Scientist: The target is a DUF4250 domain-containing protein from Gammaproteobacteria: MHLSNKMLDTMDAFMLLSVVNMKLRNEYSNLTTLCNACDIDCNALQQKLHSIDMEYYPDSNQFR

The starting binder is a nanobody: QVQLQESGGGLVQPGGSLRLSCAASGFTVGDNDMYWVRQAPEKGLEWVSTIFAINGSTYYKDSVKGRFTVSRDNAKNTLYLQMNSLKPEDAAQYYCAKIIDDDDGYYEDYEDYAYRGQGTQVTVSS

Predicted complex (target, then binder):
Amino acid sequence: MHLSNKMLDTMDAFMLLSVVNMKLRNEYSNLTTLCNACDIDCNALQQKLHSIDMEYYPDSNQFR
Amino acid sequence: QVQLQESGGGLVQPGGSLRLSCAASGFTVGDNDMYWVRQAPEKGLEWVSTIFAINGSTYYKDSVKGRFTVSRDNAKNTLYLQMNSLKPEDAAQYYCAKIIDDDDGYYEDYEDYAYRGQGTQVTVSS
Repeated sequence: MHLSNKMLDTMDAFMLLSVVNMKLRNEYSNLTTLCNACDIDCNALQQKLHSIDMEYYPDSNQFR
Repeated sequence: QVQLQESGGGLVQPGGSLRLSCAASGFTVGDNDMYWVRQAPEKGLEWVSTIFAINGSTYYKDSVKGRFTVSRDNAKNTLYLQMNSLKPEDAAQYYCAKIIDDDDGYYEDYEDYAYRGQGTQVTVSS
């Protein structure tokens, strides 16, 4: 599954959280690499997940 | 093949309770993030609740928090939604959902993001 800016705009924030954490766990070593590989606005991604009280933690490579 | 089958809906009075079930096949419920979503007539799909695979953490839409409880039974490969203190605004078709994790790159609308079943109807009437 490829994340896109369309999914970022339209997907429910809790479903987006699940997709992002799955890709960080399985495919990408950090958030910047994920955002670059998918060509998505990393600031917008973080803002959307922050709206549901989720913050990226590099040590665990997960939003929590 | 992934299949989801919702059940347990029905007609209930305001303040009543229902327990929805979601029987899953083709994947393990305990290994996957699982969702409850709902759709009222002439409205889009609305997220209701999430249970995460890794830690079992649960999250709820604000309007159902304290009234609904999502849970899973991994031995039966089944997801549940216990709905208490039901209100007329909770009336909807309820679906369980799982994010599609193997894809061919086609995303046109909301249904492209998740598997879901046929749903089960919850009706709340005075």

Where does it sit, numbering each chain sequentially?

Colleague: On a mostly helical, methionine-rich surface. Binder Asp33, Tyr35, Trp47, Phe52 and Tyr59 gather around target Phe14, Met15 and Ser18, while the long CDR3 loop reaches target Met1, Met7, Met11 and Met22. All structures and binding effects here are computed, not observed.

Scientist: Gly105 in CDR3 has no lasting target contact. Would you tag Gly105Glu better, worse or a tie?

Colleague: Better, by prediction, so it stays. Glu105 makes a backbone-to-backbone hydrogen bond with target His2, and binder Asp109 gains a salt bridge to target Lys6. Replacing flexible glycine may steady the loop.

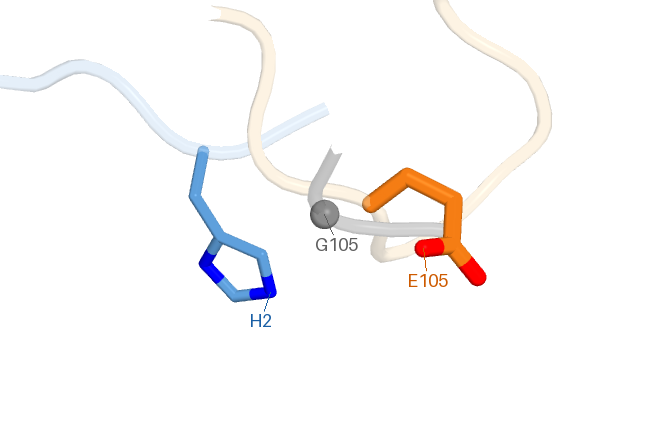
Gly105Glu beside target His2, with the old side chain gray, the new one orange and target residues blue. In every panel, a dashed line is a polar contact in that particular model; some don't hold up in repeat predictions, and the text doesn't count them.

Scientist: Asn55 and Thr58 in CDR2 also lack regular contacts. Does binding get worse or better with Asn55Asp/Thr58Ile?

Colleague: Better is the prediction, and both carry forward. Neither new residue engages the target, so contacts don't explain the gain.

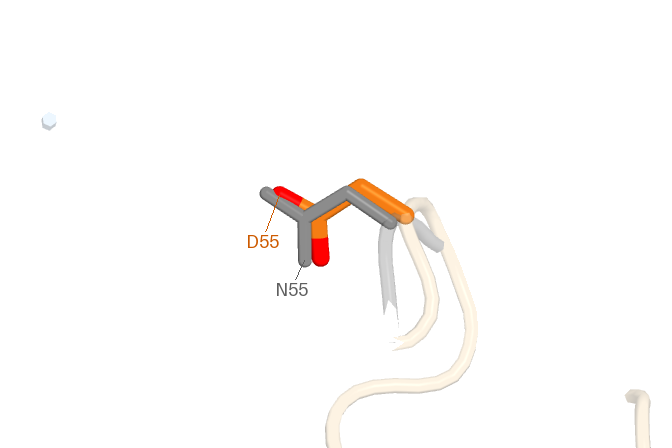
Asn55Asp, with no target residue near enough to draw.

Scientist: Glu105 has that backbone bond to target His2. Is reverting it, Glu105Gly, expected to increase affinity?

Colleague: No, a large decrease is expected. Glycine keeps the bond, but binder Asp104 loses its own to target His2, and packing on target Met15 and Ser18 thins. Again, glycine may leave the loop too loose.

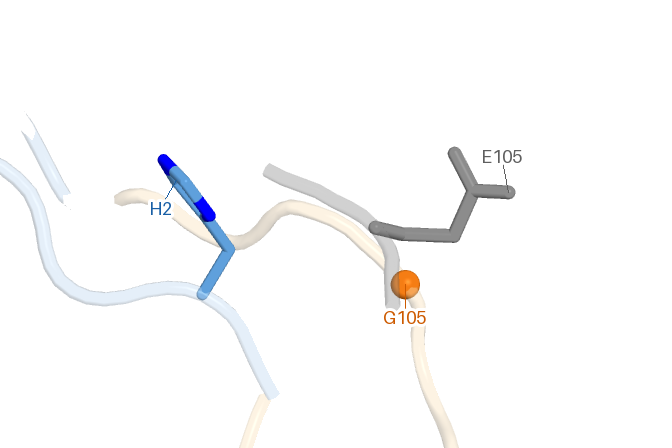
Glu105Gly beside target His2.

Scientist: Ile99 in CDR3 rests against target Val19. How would you tag Ile99Val?

Colleague: A predicted tie, so isoleucine stays. Valine still meets target Val19 and adds Met1, suggesting either branched hydrocarbon suits this spot.

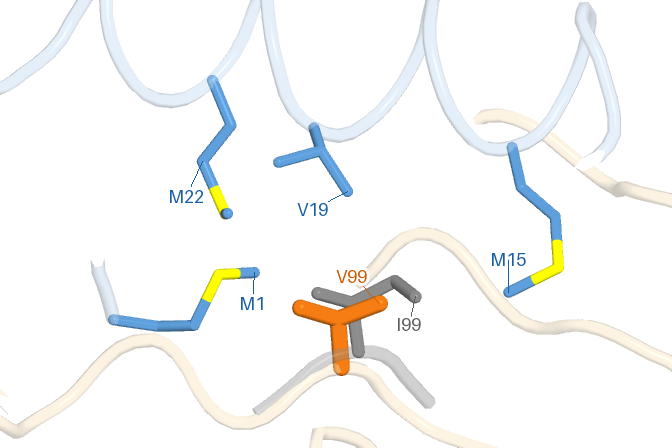
Ile99Val among target Met1, Met15, Val19 and Met22.

Scientist: Tyr35 in CDR1 lies against target Met15 and hydrogen-bonds to Ser18, while Glu105 bonds to target His2. Is Tyr35Asn/Glu105Tyr worse or better?

Colleague: Worse, as modelled. Tyr105 keeps the backbone bond, but Asn35 loses target Ser18, and binder Asp104 loses its bond to target His2. Asparagine may be too small, though either change could be responsible.

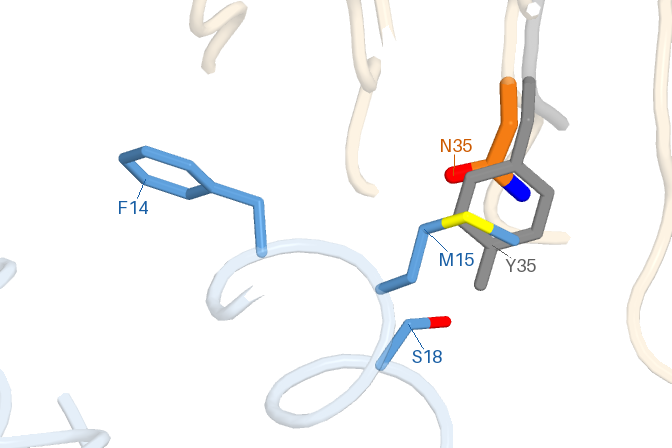
Tyr35Asn with target Phe14, Met15 and Ser18.

Scientist: Ile100 in CDR3 only grazes target Met1. Should Ile100Tyr raise affinity?

Colleague: No, a drop is expected. Tyrosine merely brushes target Met1 and Met22, and the binder shifts, losing some packing on target Ser18. The larger ring may be hard to accommodate.

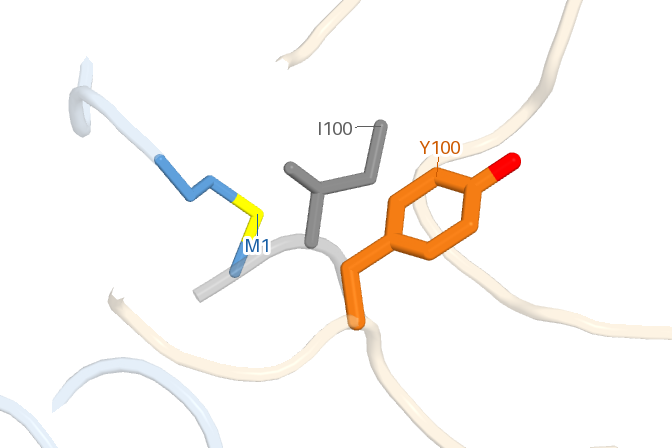
Ile100Tyr near target Met1.

Scientist: Tyr107 in CDR3 leans on target Met1. Better, worse or a tie for Tyr107Ile?

Colleague: Far worse, by prediction. Isoleucine finds no stable contact, and binder Asp103 and Asp104 lose their hydrogen bonds to target Met1 and His2. The tyrosine may help seat the loop against the target's N-terminus.

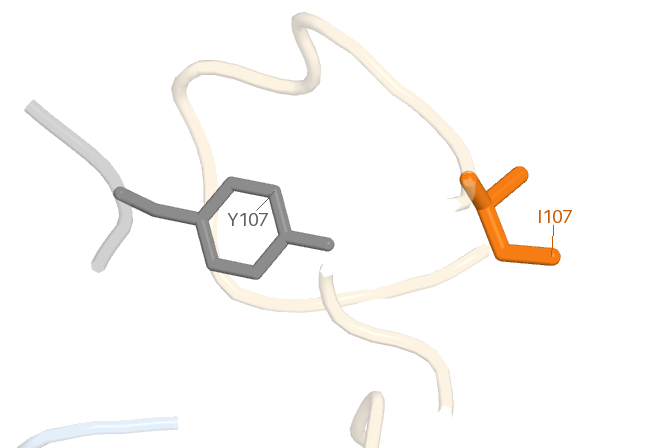
Tyr107Ile, with the old binder overlaid on the new pose and no target residue close enough to show.

Scientist: Ala114, late in CDR3, has no consistent target contact. Which way does binding go with Ala114Leu?

Colleague: It is predicted to improve, making this the best design so far. Leucine only skims target Met15, but binder Ile99 gains target Met22, Tyr110 gains target Met7, and Asp103 forms a salt bridge with target Lys23. Backbone bonds to target Met1 and His2 are lost, so the benefit may come from the loop resettling.

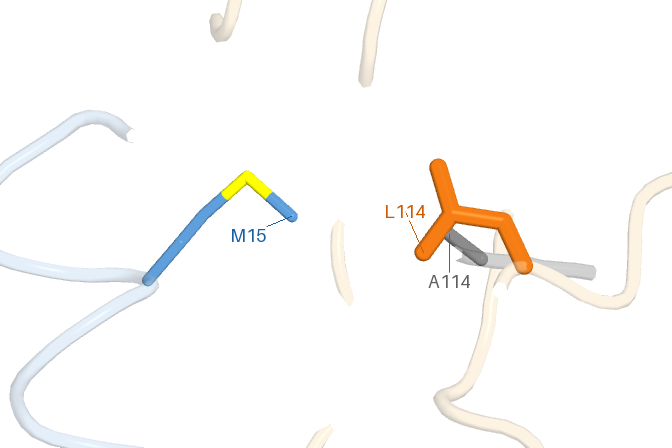
Ala114Leu near target Met15.

Scientist: Phe52 in CDR2 covers target Leu17 and Ser18. Is Phe52Ile expected to bind more tightly?

Colleague: No, little difference is expected, so phenylalanine stays. Isoleucine keeps only target Ser18, while binder Tyr59 picks up target Leu17, perhaps compensating.

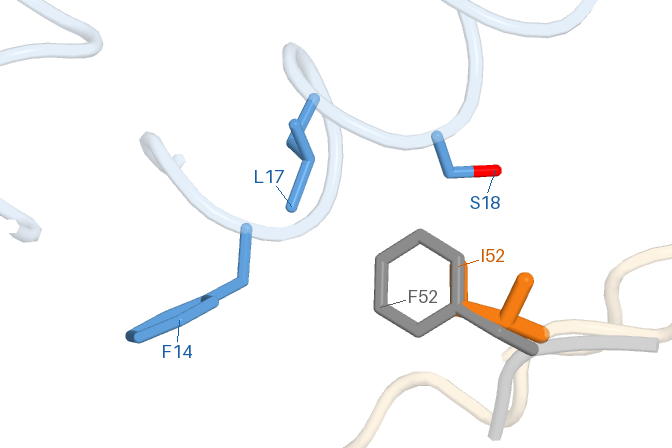
Phe52Ile with target Phe14, Leu17 and Ser18.

Scientist: Tyr107 now just brushes target Met7. What tag does the Tyr107Val mutant get?

Colleague: Worse, as computed. Valine grazes target His2 and Met7, and binder Asp103 loses its bridge to target Lys23. Both branched replacements suggest that tyrosine supports the loop's shape, even when it touches little.

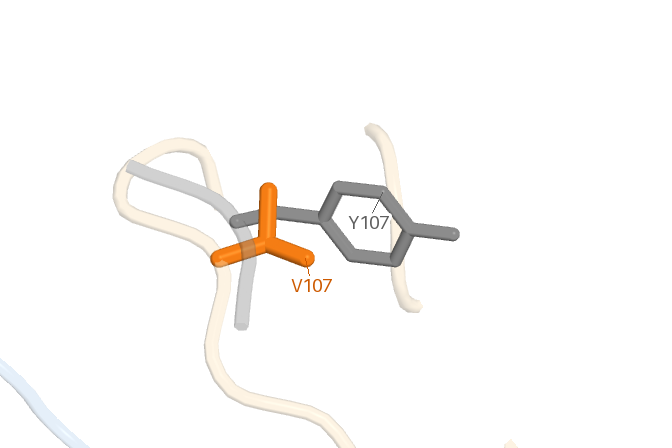
Tyr107Val, with no target residue within drawing range.

Scientist: Asp109 in CDR3 pairs with target Lys6. Does Asp109Glu weaken or strengthen binding?

Colleague: Neither, by prediction, so aspartate stays. Glutamate keeps the salt bridge and also lies against that lysine, so charge may matter more than length.

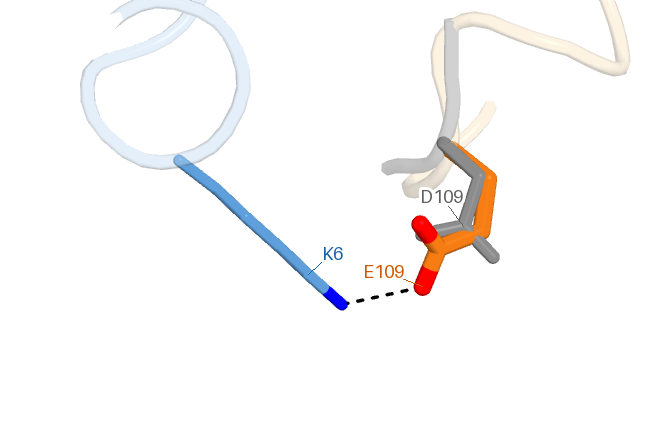
Asp109Glu beside target Lys6.

Scientist: Tyr35 contacts target Met15 and hydrogen-bonds to Ser18. Should Tyr35Phe increase affinity?

Colleague: No, it is expected to be about level, and isn't kept. Phenylalanine loses the hydrogen bond but still packs against both residues, so the ring probably matters more than the hydroxyl.

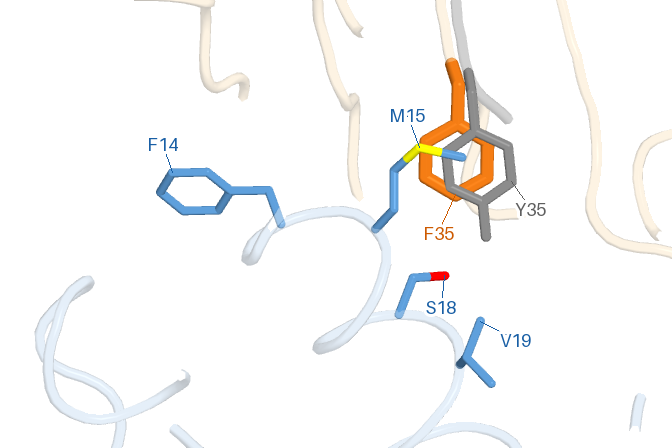
Tyr35Phe among target Phe14, Met15, Ser18 and Val19.

Scientist: Glu108 in CDR3 lightly touches target Ser4, Lys6 and Met7. How do you rate Glu108Leu?

Colleague: A modelled tie, so glutamate stays. Leucine makes the same faint contacts, probably burying too little surface to help. Binder Asp103's bridge to target Lys23 disappears without evident cost.

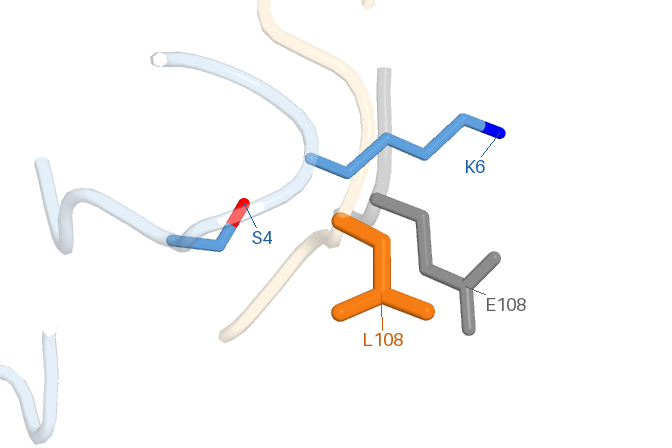
Glu108Leu near target Ser4 and Lys6.

Scientist: In CDR3, Asp101 grazes target Met1 and Met22, while Tyr110 nestles among target Met7, Thr10, Met11 and Met15. Is Asp101Thr/Tyr110Leu worse or better?

Colleague: Worse is the prediction. Thr101 settles against target Met22, but Leu110 keeps only target Met15. Losing the ring's broad reach over the methionines is a plausible cause, though the changes aren't separated.

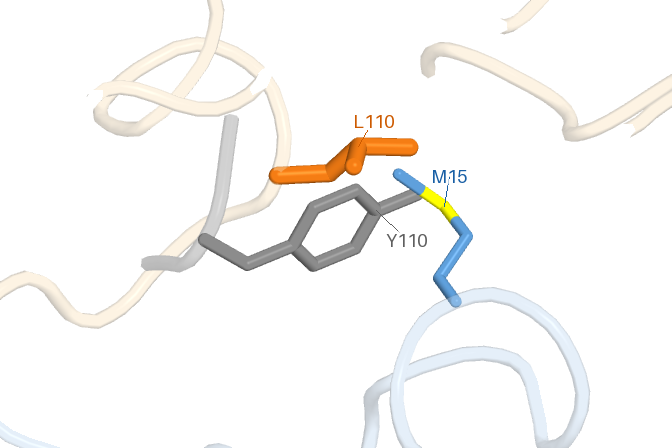
Tyr110Leu near target Met15, with the old binder overlaid on the new pose.

Scientist: Take Tyr35, on target Met15 and Ser18, together with Tyr110 in that methionine cluster. Is Tyr35His/Tyr110Phe expected to raise affinity?

Colleague: No, about the same is expected, so both tyrosines stay. His35 keeps target Met15, Phe110 keeps target Met11 and Met15, and binder Val37 joins in on Met15. Rings pack well against methionine, which may explain the tolerance.

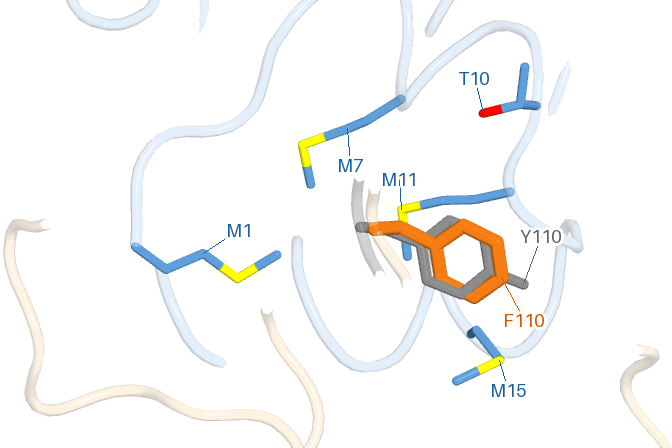
Tyr110Phe among target Met1, Met7, Thr10, Met11 and Met15.

Scientist: Tyr113 in CDR3 sits against target Met1 and Met7. Better, worse or a tie for Tyr113Arg?

Colleague: Better, as modelled, and it is kept. Arginine retains only target Met1, but binder Asp101 and Asp103 gain hydrogen bonds to that residue's backbone, and binder Asp104 regains its bond to target His2. A positive charge may help organize this very acidic loop.

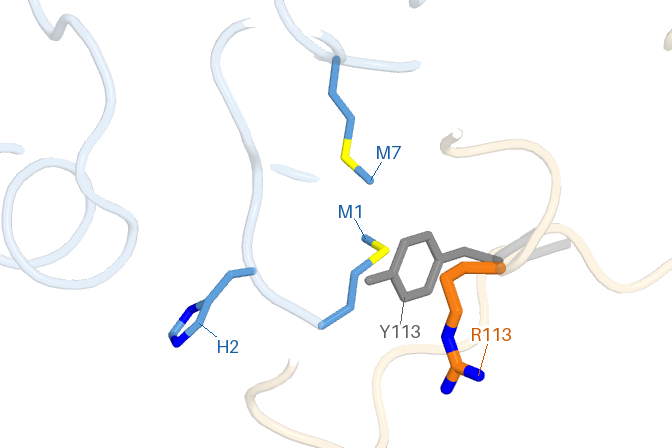
Tyr113Arg with target Met1, His2 and Met7.

Scientist: Tyr35 still meets target Met15 and Ser18, and Tyr59 in CDR2 lies on target Phe14 and Met54. Does binding get worse or better with Tyr35Thr/Tyr59Leu?

Colleague: Far worse, by prediction. The mutant can't be placed reliably on the target, so its contacts are unknown. Removing both rings may undermine this hydrophobic patch, but neither change can be blamed alone.

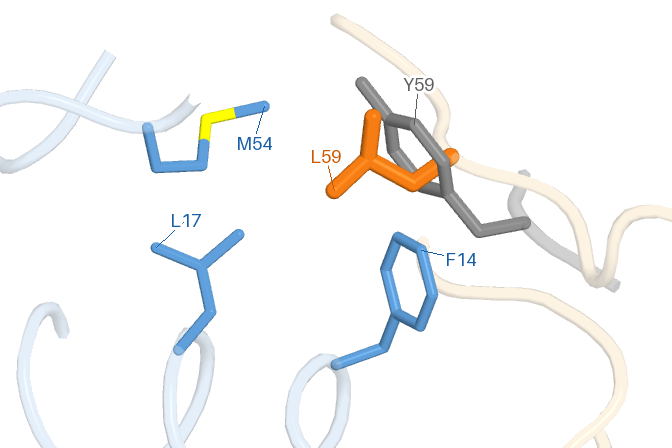
Tyr59Leu with target Phe14, Leu17 and Met54.

Scientist: Which design is best overall?

Colleague: The one carrying Asn55Asp/Thr58Ile/Gly105Glu/Tyr113Arg/Ala114Leu. It is predicted to bind far better than the start, with a confidently modelled interface: QVQLQESGGGLVQPGGSLRLSCAASGFTVGDNDMYWVRQAPEKGLEWVSTIFAIDGSIYYKDSVKGRFTVSRDNAKNTLYLQMNSLKPEDAAQYYCAKIIDDDDEYYEDYEDRLYRGQGTQVTVSS

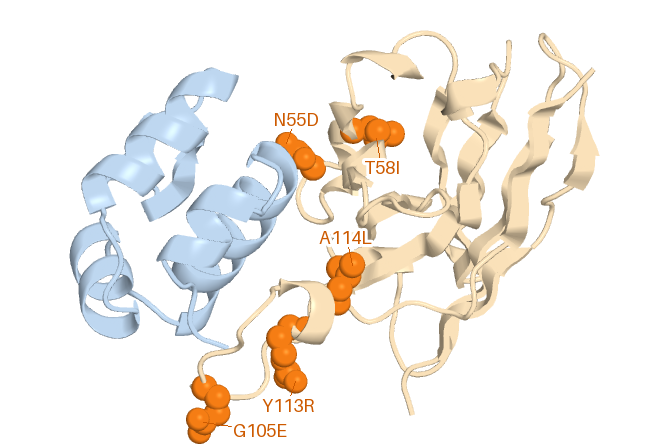
The final complex, with the target pale blue, the binder pale orange and side chains that differ from the start as orange spheres.

Scientist: So what does this target want from a binder?

Colleague: The predictions favor aromatic cover around target Phe14, Met15 and the neighboring methionines, supplied by binder Tyr35, Trp47, Tyr59 and Tyr110. Other rings are tolerated at 35 and 110, and somewhat smaller hydrophobic residues at 52 and 99.

They also favor CDR3 hydrogen-bonded along target Met1 and His2, with glutamate at binder position 105, tyrosine at 107, arginine at 113 and leucine at 114. Either acidic side chain at 109 can pair with target Lys6. They disfavor glycine at 105, tyrosine at 100, branched replacements at 107, and paired changes that remove the rings at 35, 59 or 110.